# Reading an antibody interface through its mutations

Our target was the putative regulatory protein DBX63_05955 from the Terrabacteria group, or possibly one domain of it. The site combined a helical surface rich in charged residues with neighboring, largely hydrophobic strands.

Target sequence: MAVRLVNVGFGNVVAASRIIAIVAPDSAPAKRVVQEARERSRLIDASHGRRTRAVVVMDSMHVVLSALQPETLAGRVAAETD

Starting antibody Fv: VH: QVQLVQSGAEVKKPGSSVKVSCKASGYTFTNYYMHWVRQAPGQGLEWMGWIDVGDDKTQYNEKFKGRVTITADKSTSTAYMELSSLRSEDTAVYYCARDGWLEDYWGQGTTVTVSS VL: DIQMTQSPSSLSASVGDRVTITCKASQNIIIFLAWYQQKPGKAPKSLISSAFFLASGVPSRFSGSGSGTDFTLTISSLQPEDFATYFCQQEFDNPWTFGQGTKVEIK

Co-folded model of the target and the binder:
């Protein structure tokens, strides 16, 4: 089976079907999620030193930081349904 | 191993104050919020407030109207909750809880009894 | 404040039964819902975080599902040690708010 990939910035990709949430980085739950993911070595920084615009929660308990806006990522995930 | 160990049970008279301690170990104390939650006999859980241990910022449940003060001592990795002007309805088990994503850790609870 | 409503408030079940408990939030909390187990005289124990993720050491018979406002805790085959009270809690915003609890009793 082919796995559909979604670009989360700078050529980094994740499996679209394994994204469970995309949240803004400045919210209280996002800070909590990022901090614990970092401590558990499950944080993937795909922002390449740019300002984080989205926090992507994966069903594997990995967390991806993206410089793309949540709306952009959501649009890329939705495109798989065509 | 994350542990939160609370001070022992207290019996208090109405109008007095109580200060409950919560000693943390097994994690970086300043990286997490510490919450205080109470449970009256036969009742559900009630949030009292939190402290961001890193910068001492606090937020309190407005129900308590300034009767609650939450502090932390970074040198001993200990959080404190003080509740003043005690009333009989403040009889409860008081818990500290470390805020987390995948797991929250709770202290064993401190029973505070307010009786005349 | 975000209101959390559990149902049922209690249920009777036998060992081996499938048990389902629901929790409804008064507003969208995305996935930021936790489930706890509490036995008399004990602190709450984490079962599920972020609607889906099993806490450390929790048996695989426990599972969580849902997002937005409607969430479910399922125990696939009830064991004797599972007779307890279960609470949901939202961790989306302060103040933390909790469901009123569901007591699971022996039939």
């Amino acid at each position: 089976m082919a796995v559909r990939l979604v670009n989360v910035g700078f050529g980094n990709v994740v499996a679209a079907s394994r994204i469970i949430a995309i949240v803004a980085p400045d919210s209280a739950p996002a800070k909590r999620v990022v901090q614990e993911a970092r401590e558990r070595s499950r944080l993937i920084d795909a922002s390449h030193g740019r300002r984080t615009r989205a926090v992507v929660v994966m069903d594997s308990m990995h967390v991806v930081l993206s410089a793309l806006q949540p709306e952009t990522l959501a649009g890329r995930v939705a495109a798989e349904t065509d | 191993q994350v542990q939160l160990v609370q001070s022992g049970a207290e019996v208090k008279k109405p109008g007095s104050s109580v200060k409950v301690s919560c000693k943390a170990s097994g994690y970086t104390f300043t990286n997490y919020y510490m919450h205080w939650v109470r449970q009256a006999p036969g009742q559900g859980l009630e949030w009292m407030g939190w402290i961001d241990v890193g910068d001492d910022k606090t937020q309190y449940n407005e129900k308590f109207k300034g009767r609650v003060t939450i502090t932390a001592d970074k040198s001993t990795s200990t959080a404190y909750m003080e509740l003043s002007s005690l009333r009989s309805e403040d009889t409860a088990v008081y818990y500290c809880a470390r805020d987390g994503w995948l797991e929250d850790y709770w202290g064993q609870g401190t029973t505070v009894t307010v009786s005349s | 404040d975000i209101q959390m409503t559990q149902s049922p408030s209690s249920l009777s079940a036998s060992v081996g039964d499938r048990v389902t408990i629901t929790c409804k939030a008064s507003q969208n909390i995305i996935i930021f819902l936790a489930w706890y187990q509490q036995k008399p005289g004990k602190a709450p124990k984490s079962l599920i975080s972020s609607a889906f993720f099993l806490a450390s050491g929790v048996p695989s018979r426990f599972s969580g599902s849902g997002s937005g406002t409607d969430f479910t805790l399922t125990i696939s085959s009830l064991q004797p040690e599972d007779f307890a009270t279960y609470f949901c809690q939202q961790e989306f915003d302060n103040p933390w708010t909790f469901g009123q609890g569901t007591k699971v009793e022996i039939k």

All structures and binding outcomes here came from computer predictions, not measurements. Numbering runs sequentially along each chain. I'll label antibody residues heavy or light, so unlabeled residues are the target's. A script made each design by mutating the best so far, which I'll call the template.

## Design 1

We began with heavy G54E and D99A. The glycine had no lasting contact, while the aspartate formed a salt bridge with Arg32.

Predicted binding was essentially unchanged, and the template stayed. Alanine only brushed Arg32, but heavy Gly100 gained a backbone hydrogen bond to it, perhaps offsetting the lost bridge.

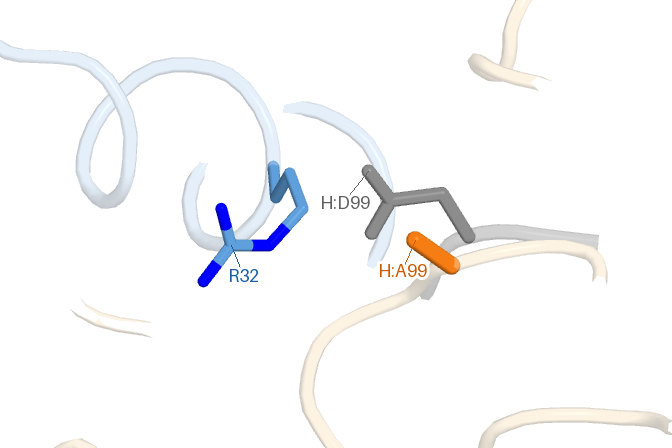
Heavy D99A beside Arg32, with the old side chain gray, the new one orange and the target's residues blue. These views use one predicted model apiece and draw its polar contacts as dashes; the description keeps to bonds found in a majority of the models.

## Design 2

Next came heavy W101N with light F32Y and F52L. The tryptophan, in CDR-H3, touched helical Arg32, Val33 and Glu36 and strand residues Val57, Met61 and Val63. Light Phe32 met Val23 and Pro29, and light Phe52 met Ile20.

Predicted affinity was far lower, with no reliable placement of the antibody. Small, polar asparagine probably suited the hydrophobic patch poorly, though its effect was not isolated.

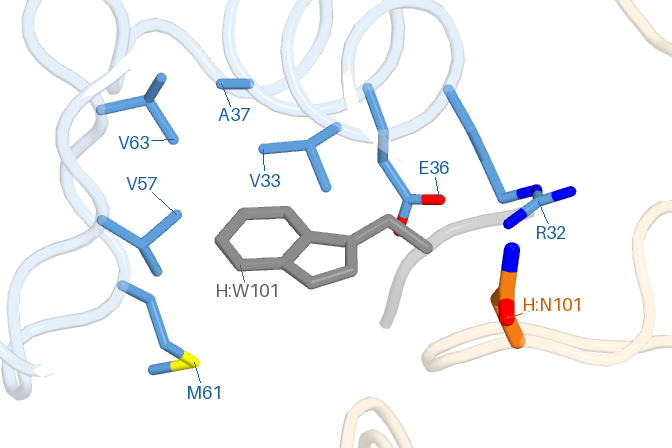
Heavy W101N, overlaid on the template's pose, near Val33, Glu36, Val57 and Val63.

## Design 3

This design combined heavy D99N and E103K with light E91W. Heavy Asp99 paired with Arg32, heavy Glu103 grazed Glu36 and Arg40, and light Glu91 made a backbone hydrogen bond to Arg32.

The predicted effect was strongly negative, and the pose was uncertain. Removing three acids near the target's arginines may have spoiled the charge match.

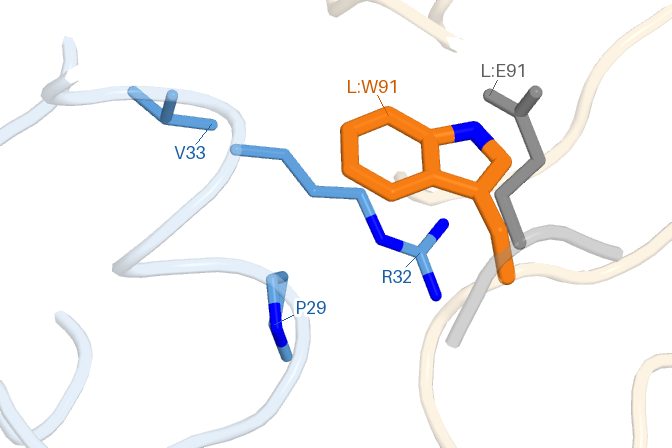
Light E91W with Pro29, Arg32 and Val33.

## Design 4

The mutations were heavy Y32Q, R98V and L102Y. Originally, tyrosine hydrogen-bonded to Glu39, arginine paired with Glu36, and leucine rested against Glu36, Arg40 and Met61.

The set was computed to be highly unfavorable and gave no trustworthy pose. Lost polar contacts or crowding by the new tyrosine could have been responsible.

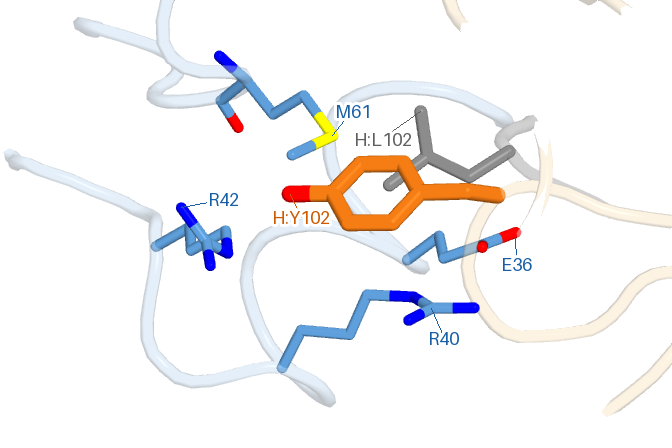
Heavy L102Y, overlaid on the template's pose, near Glu36, Arg40 and Met61.

## Design 5

Heavy G54E returned with heavy W101F and light E91D. The glycine lacked a partner, the tryptophan spanned helix and strands, and the glutamate had its backbone bond to Arg32.

Predicted binding improved, and this became the template. Phenylalanine kept Val33, Glu36, Val57 and Val63, while the shorter light Asp91 added a salt bridge to Arg32. Heavy Glu54 and Asp52 both paired with Lys31. Better charge pairing around a retained aromatic ring plausibly explained the gain.

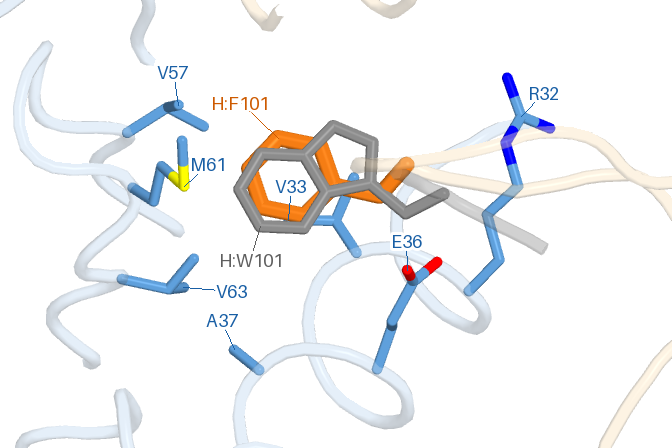
Heavy W101F among Val33, Glu36, Val57 and Val63.

## Design 6

Heavy E103K came with light F53L. The glutamate skimmed Glu36 and Arg40, and the phenylalanine, in CDR-L2, lay against Ile20 and Met61.

A large predicted loss followed, with no dependable pose. Lysine may have repelled Arg40, or leucine may have covered the strands less well.

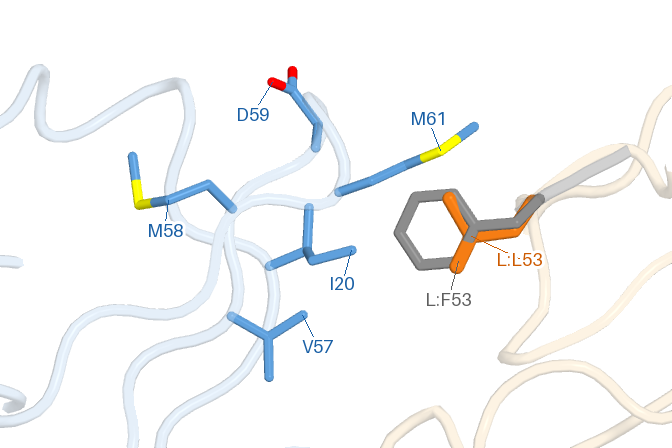
Light F53L, overlaid on the template's pose, near Ile20, Val57 and Met61.

## Design 7

Here we had heavy D52G and D99E with light F92N. The aspartates paired with Lys31 and Arg32, respectively, and the phenylalanine brushed Ala28 and Pro29.

Predicted binding was reduced. Heavy Glu99 preserved the Arg32 bridge, but heavy positions 52 and 54 both lost Lys31, and heavy Phe101 lost Val63. Those losses probably outweighed some new light-chain packing.

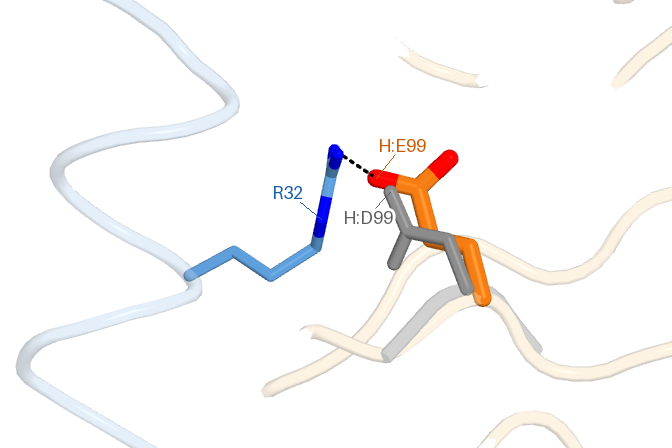
Heavy D99E beside Arg32.

## Design 8

Heavy Y33D joined light F92Y and P95A. Of the old residues, only light Phe92 consistently reached the target, grazing Ala28 and Pro29.

The predicted effect was positive, so all three were carried forward. The new tyrosine also brushed Arg32, the other two made no persistent contact, and heavy Arg98 lost its Glu36 bridge. These contacts did not explain the gain.

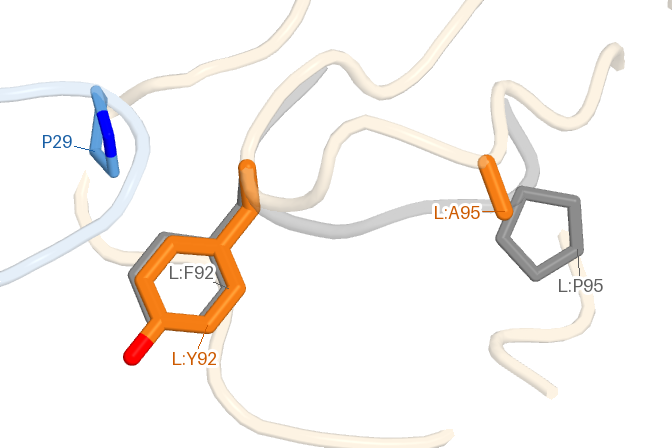
Light F92Y and P95A, shown with Pro29.

## Design 9

Next were heavy D52N and F101L with light F52K. Heavy Asp52 paired with Lys31, heavy Phe101 covered Glu36 and the valine patch, and light Phe52 touched Ile20.

Predicted affinity was much lower, and the complex could not be modelled confidently. Losing a salt bridge and two rings on hydrophobic surfaces offered several possible causes.

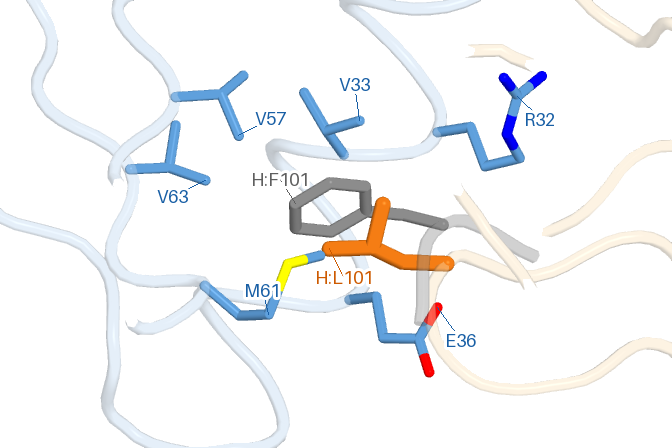
Heavy F101L among Val33, Val57 and Val63.

## Design 10

This design paired heavy Y32R with light F53Y. The old tyrosine touched Glu36 and hydrogen-bonded to Glu39. The phenylalanine by now covered Ile20, Val57, Asp59 and Met61.

The pair was computed to be unfavorable. Arginine bridged both glutamates, but light Tyr53 kept only Met61, heavy Asp99 lost its Arg32 bridge, and heavy Phe101 left Val63. The new charge pairs apparently could not compensate.

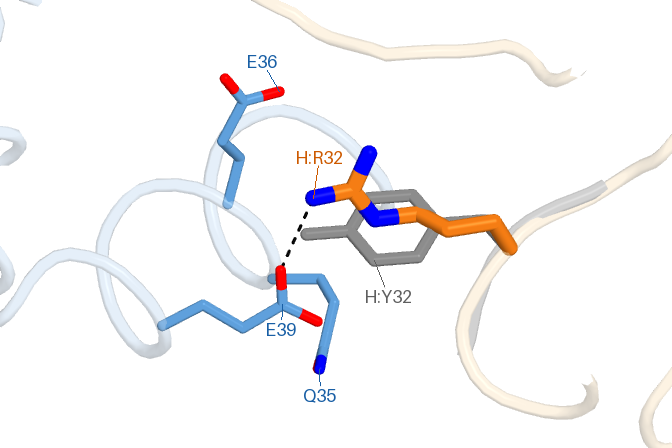
Heavy Y32R with Gln35, Glu36 and Glu39.

## Design 11

Heavy R98H and F101L accompanied light F53I. The arginine only grazed Glu36, whereas heavy Phe101 sat on the valine patch and light Phe53 on the strands around Met61.

Predicted binding was sharply reduced, leaving the pose in doubt. Branched side chains may have been poor substitutes for broad rings, though neither swap was tested alone.

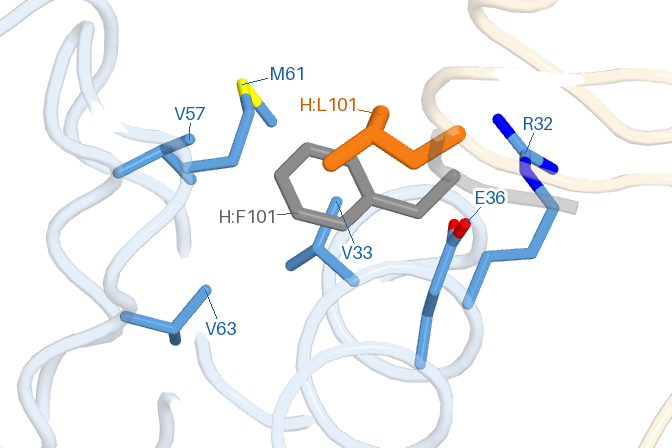
Heavy F101L with Val33, Glu36, Val57 and Met61.

## Design 12

Heavy Y32R reappeared with heavy E103G. The tyrosine contacted Glu36 and Glu39, while the glutamate now had a backbone hydrogen bond to Glu36 and a salt bridge with Arg40.

The result was a predicted loss. Arginine again bridged both glutamates, but glycine lost the old contacts. As in design 10, heavy Asp99's bridge and heavy Phe101's Val63 contact disappeared, suggesting that the arginine disturbed CDR-H3.

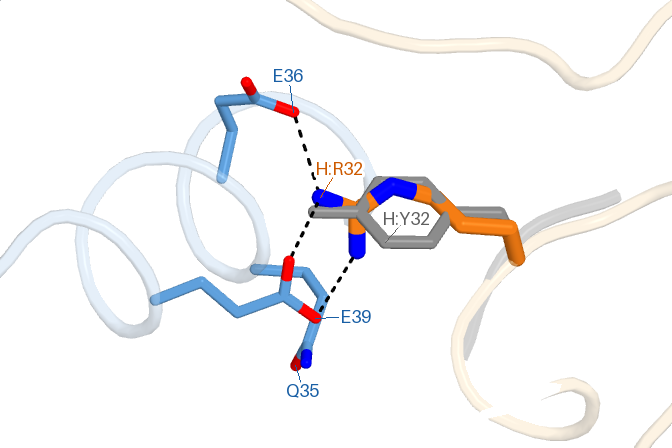
Heavy Y32R beside Gln35, Glu36 and Glu39.

## Design 13

The mutations were heavy N31D, D52Y and R98K. The old residues, respectively, rested on Gln35, paired with Lys31 and brushed Glu36.

Predicted affinity was far lower. Each replacement kept the same neighbor, but tyrosine met Lys31 without a salt bridge, and heavy Tyr32 lost its packing against Glu39. Poorer charge matching may have contributed, although the contacts hardly explained so large a drop.

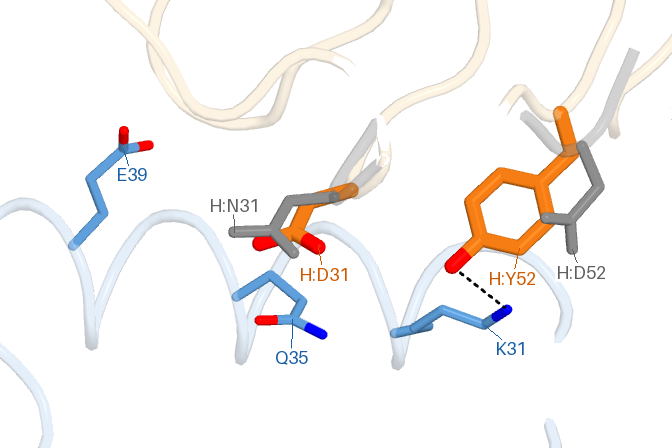
Heavy N31D and D52Y with Lys31, Gln35 and Glu39.

## Design 14

Heavy D104N and light D93S neutralized two aspartates. The first had no regular partner, and the second just reached Ala28.

The combination was computed to be favorable and became the template. Neither new residue held a contact, but heavy Arg98 regained its Glu36 bridge. Perhaps removing a competing acid freed that arginine.

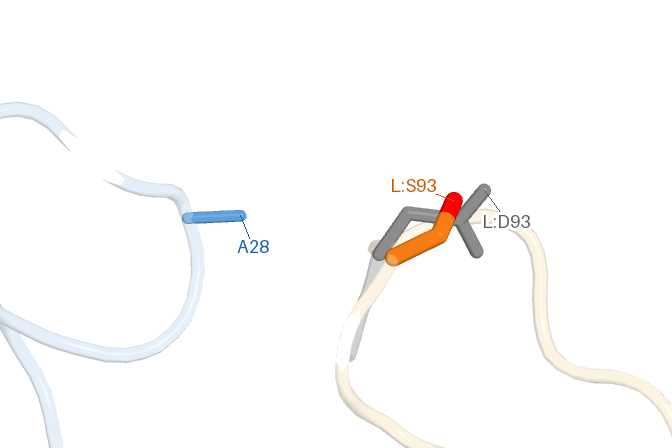
Light D93S beside Ala28.

## Design 15

Heavy F101P and L102R came with light D91S. Both heavy residues supplied hydrophobic packing and backbone hydrogen bonds to Glu36, while the aspartate held Arg32.

The predicted effect was strongly negative, and no convincing pose emerged. Proline lacks a backbone NH, and arginine brought positive charge near Arg40; either, or the missing acid, could have hurt.

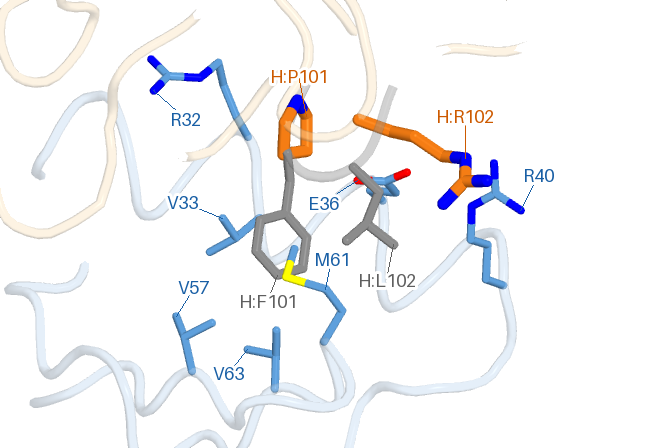
Heavy F101P and L102R with Val33, Glu36, Arg40 and Met61.

## Design 16

Heavy D33Q joined light I30Q and I31F. In this template, the aspartate paired with Lys31. Both isoleucines touched Ala21, and light Ile31 also met Ile20 and Val57.

The predicted loss was large, and the binding arrangement was unresolved. Possible causes included the lost charge and added polarity or bulk against the strands.

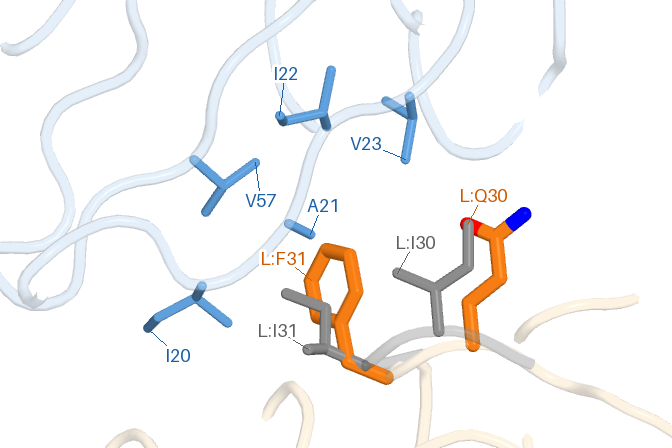
Light I31F and I30Q near Ile20, Ala21 and Val57.

## What this target wanted

The best was design 14, with predicted binding greatly improved over the start. It carried heavy Y33D, G54E, W101F and D104N, and light E91D, F92Y, D93S and P95A.

Final sequence: VH: QVQLVQSGAEVKKPGSSVKVSCKASGYTFTNYDMHWVRQAPGQGLEWMGWIDVEDDKTQYNEKFKGRVTITADKSTSTAYMELSSLRSEDTAVYYCARDGFLENYWGQGTTVTVSS VL: DIQMTQSPSSLSASVGDRVTITCKASQNIIIFLAWYQQKPGKAPKSLISSAFFLASGVPSRFSGSGSGTDFTLTISSLQPEDFATYFCQQDYSNAWTFGQGTKVEIK

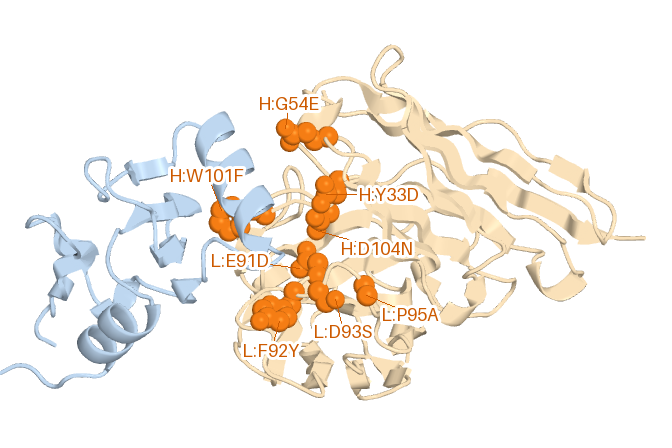
The final complex, with the target pale blue, the antibody pale orange and side chains differing from the start as orange spheres.

Because mutations came in groups, lessons about single positions remain inferences. On the hydrophobic surface, the predictions favored phenylalanine at heavy 101, over Val33, Val57 and Val63, with heavy Leu102 beside it and both backbones bonded to Glu36. Light isoleucines 30 and 31 and light phenylalanines 32, 52 and 53 covered the strands.

Along the helix, they favored aspartates at heavy 33 and 52 for Lys31, and at light 91 and heavy 99 for Arg32, although the last appeared dispensable early on. Heavy Arg98 met Glu36, and heavy Tyr32 met Glu39.

The predictions disfavored combinations that removed the central rings, lost the acid at heavy 52, or put positive charge at heavy 32, 102 or 103. Above all, they favored keeping the hydrophobic patch covered while placing acids opposite Lys31 and Arg32.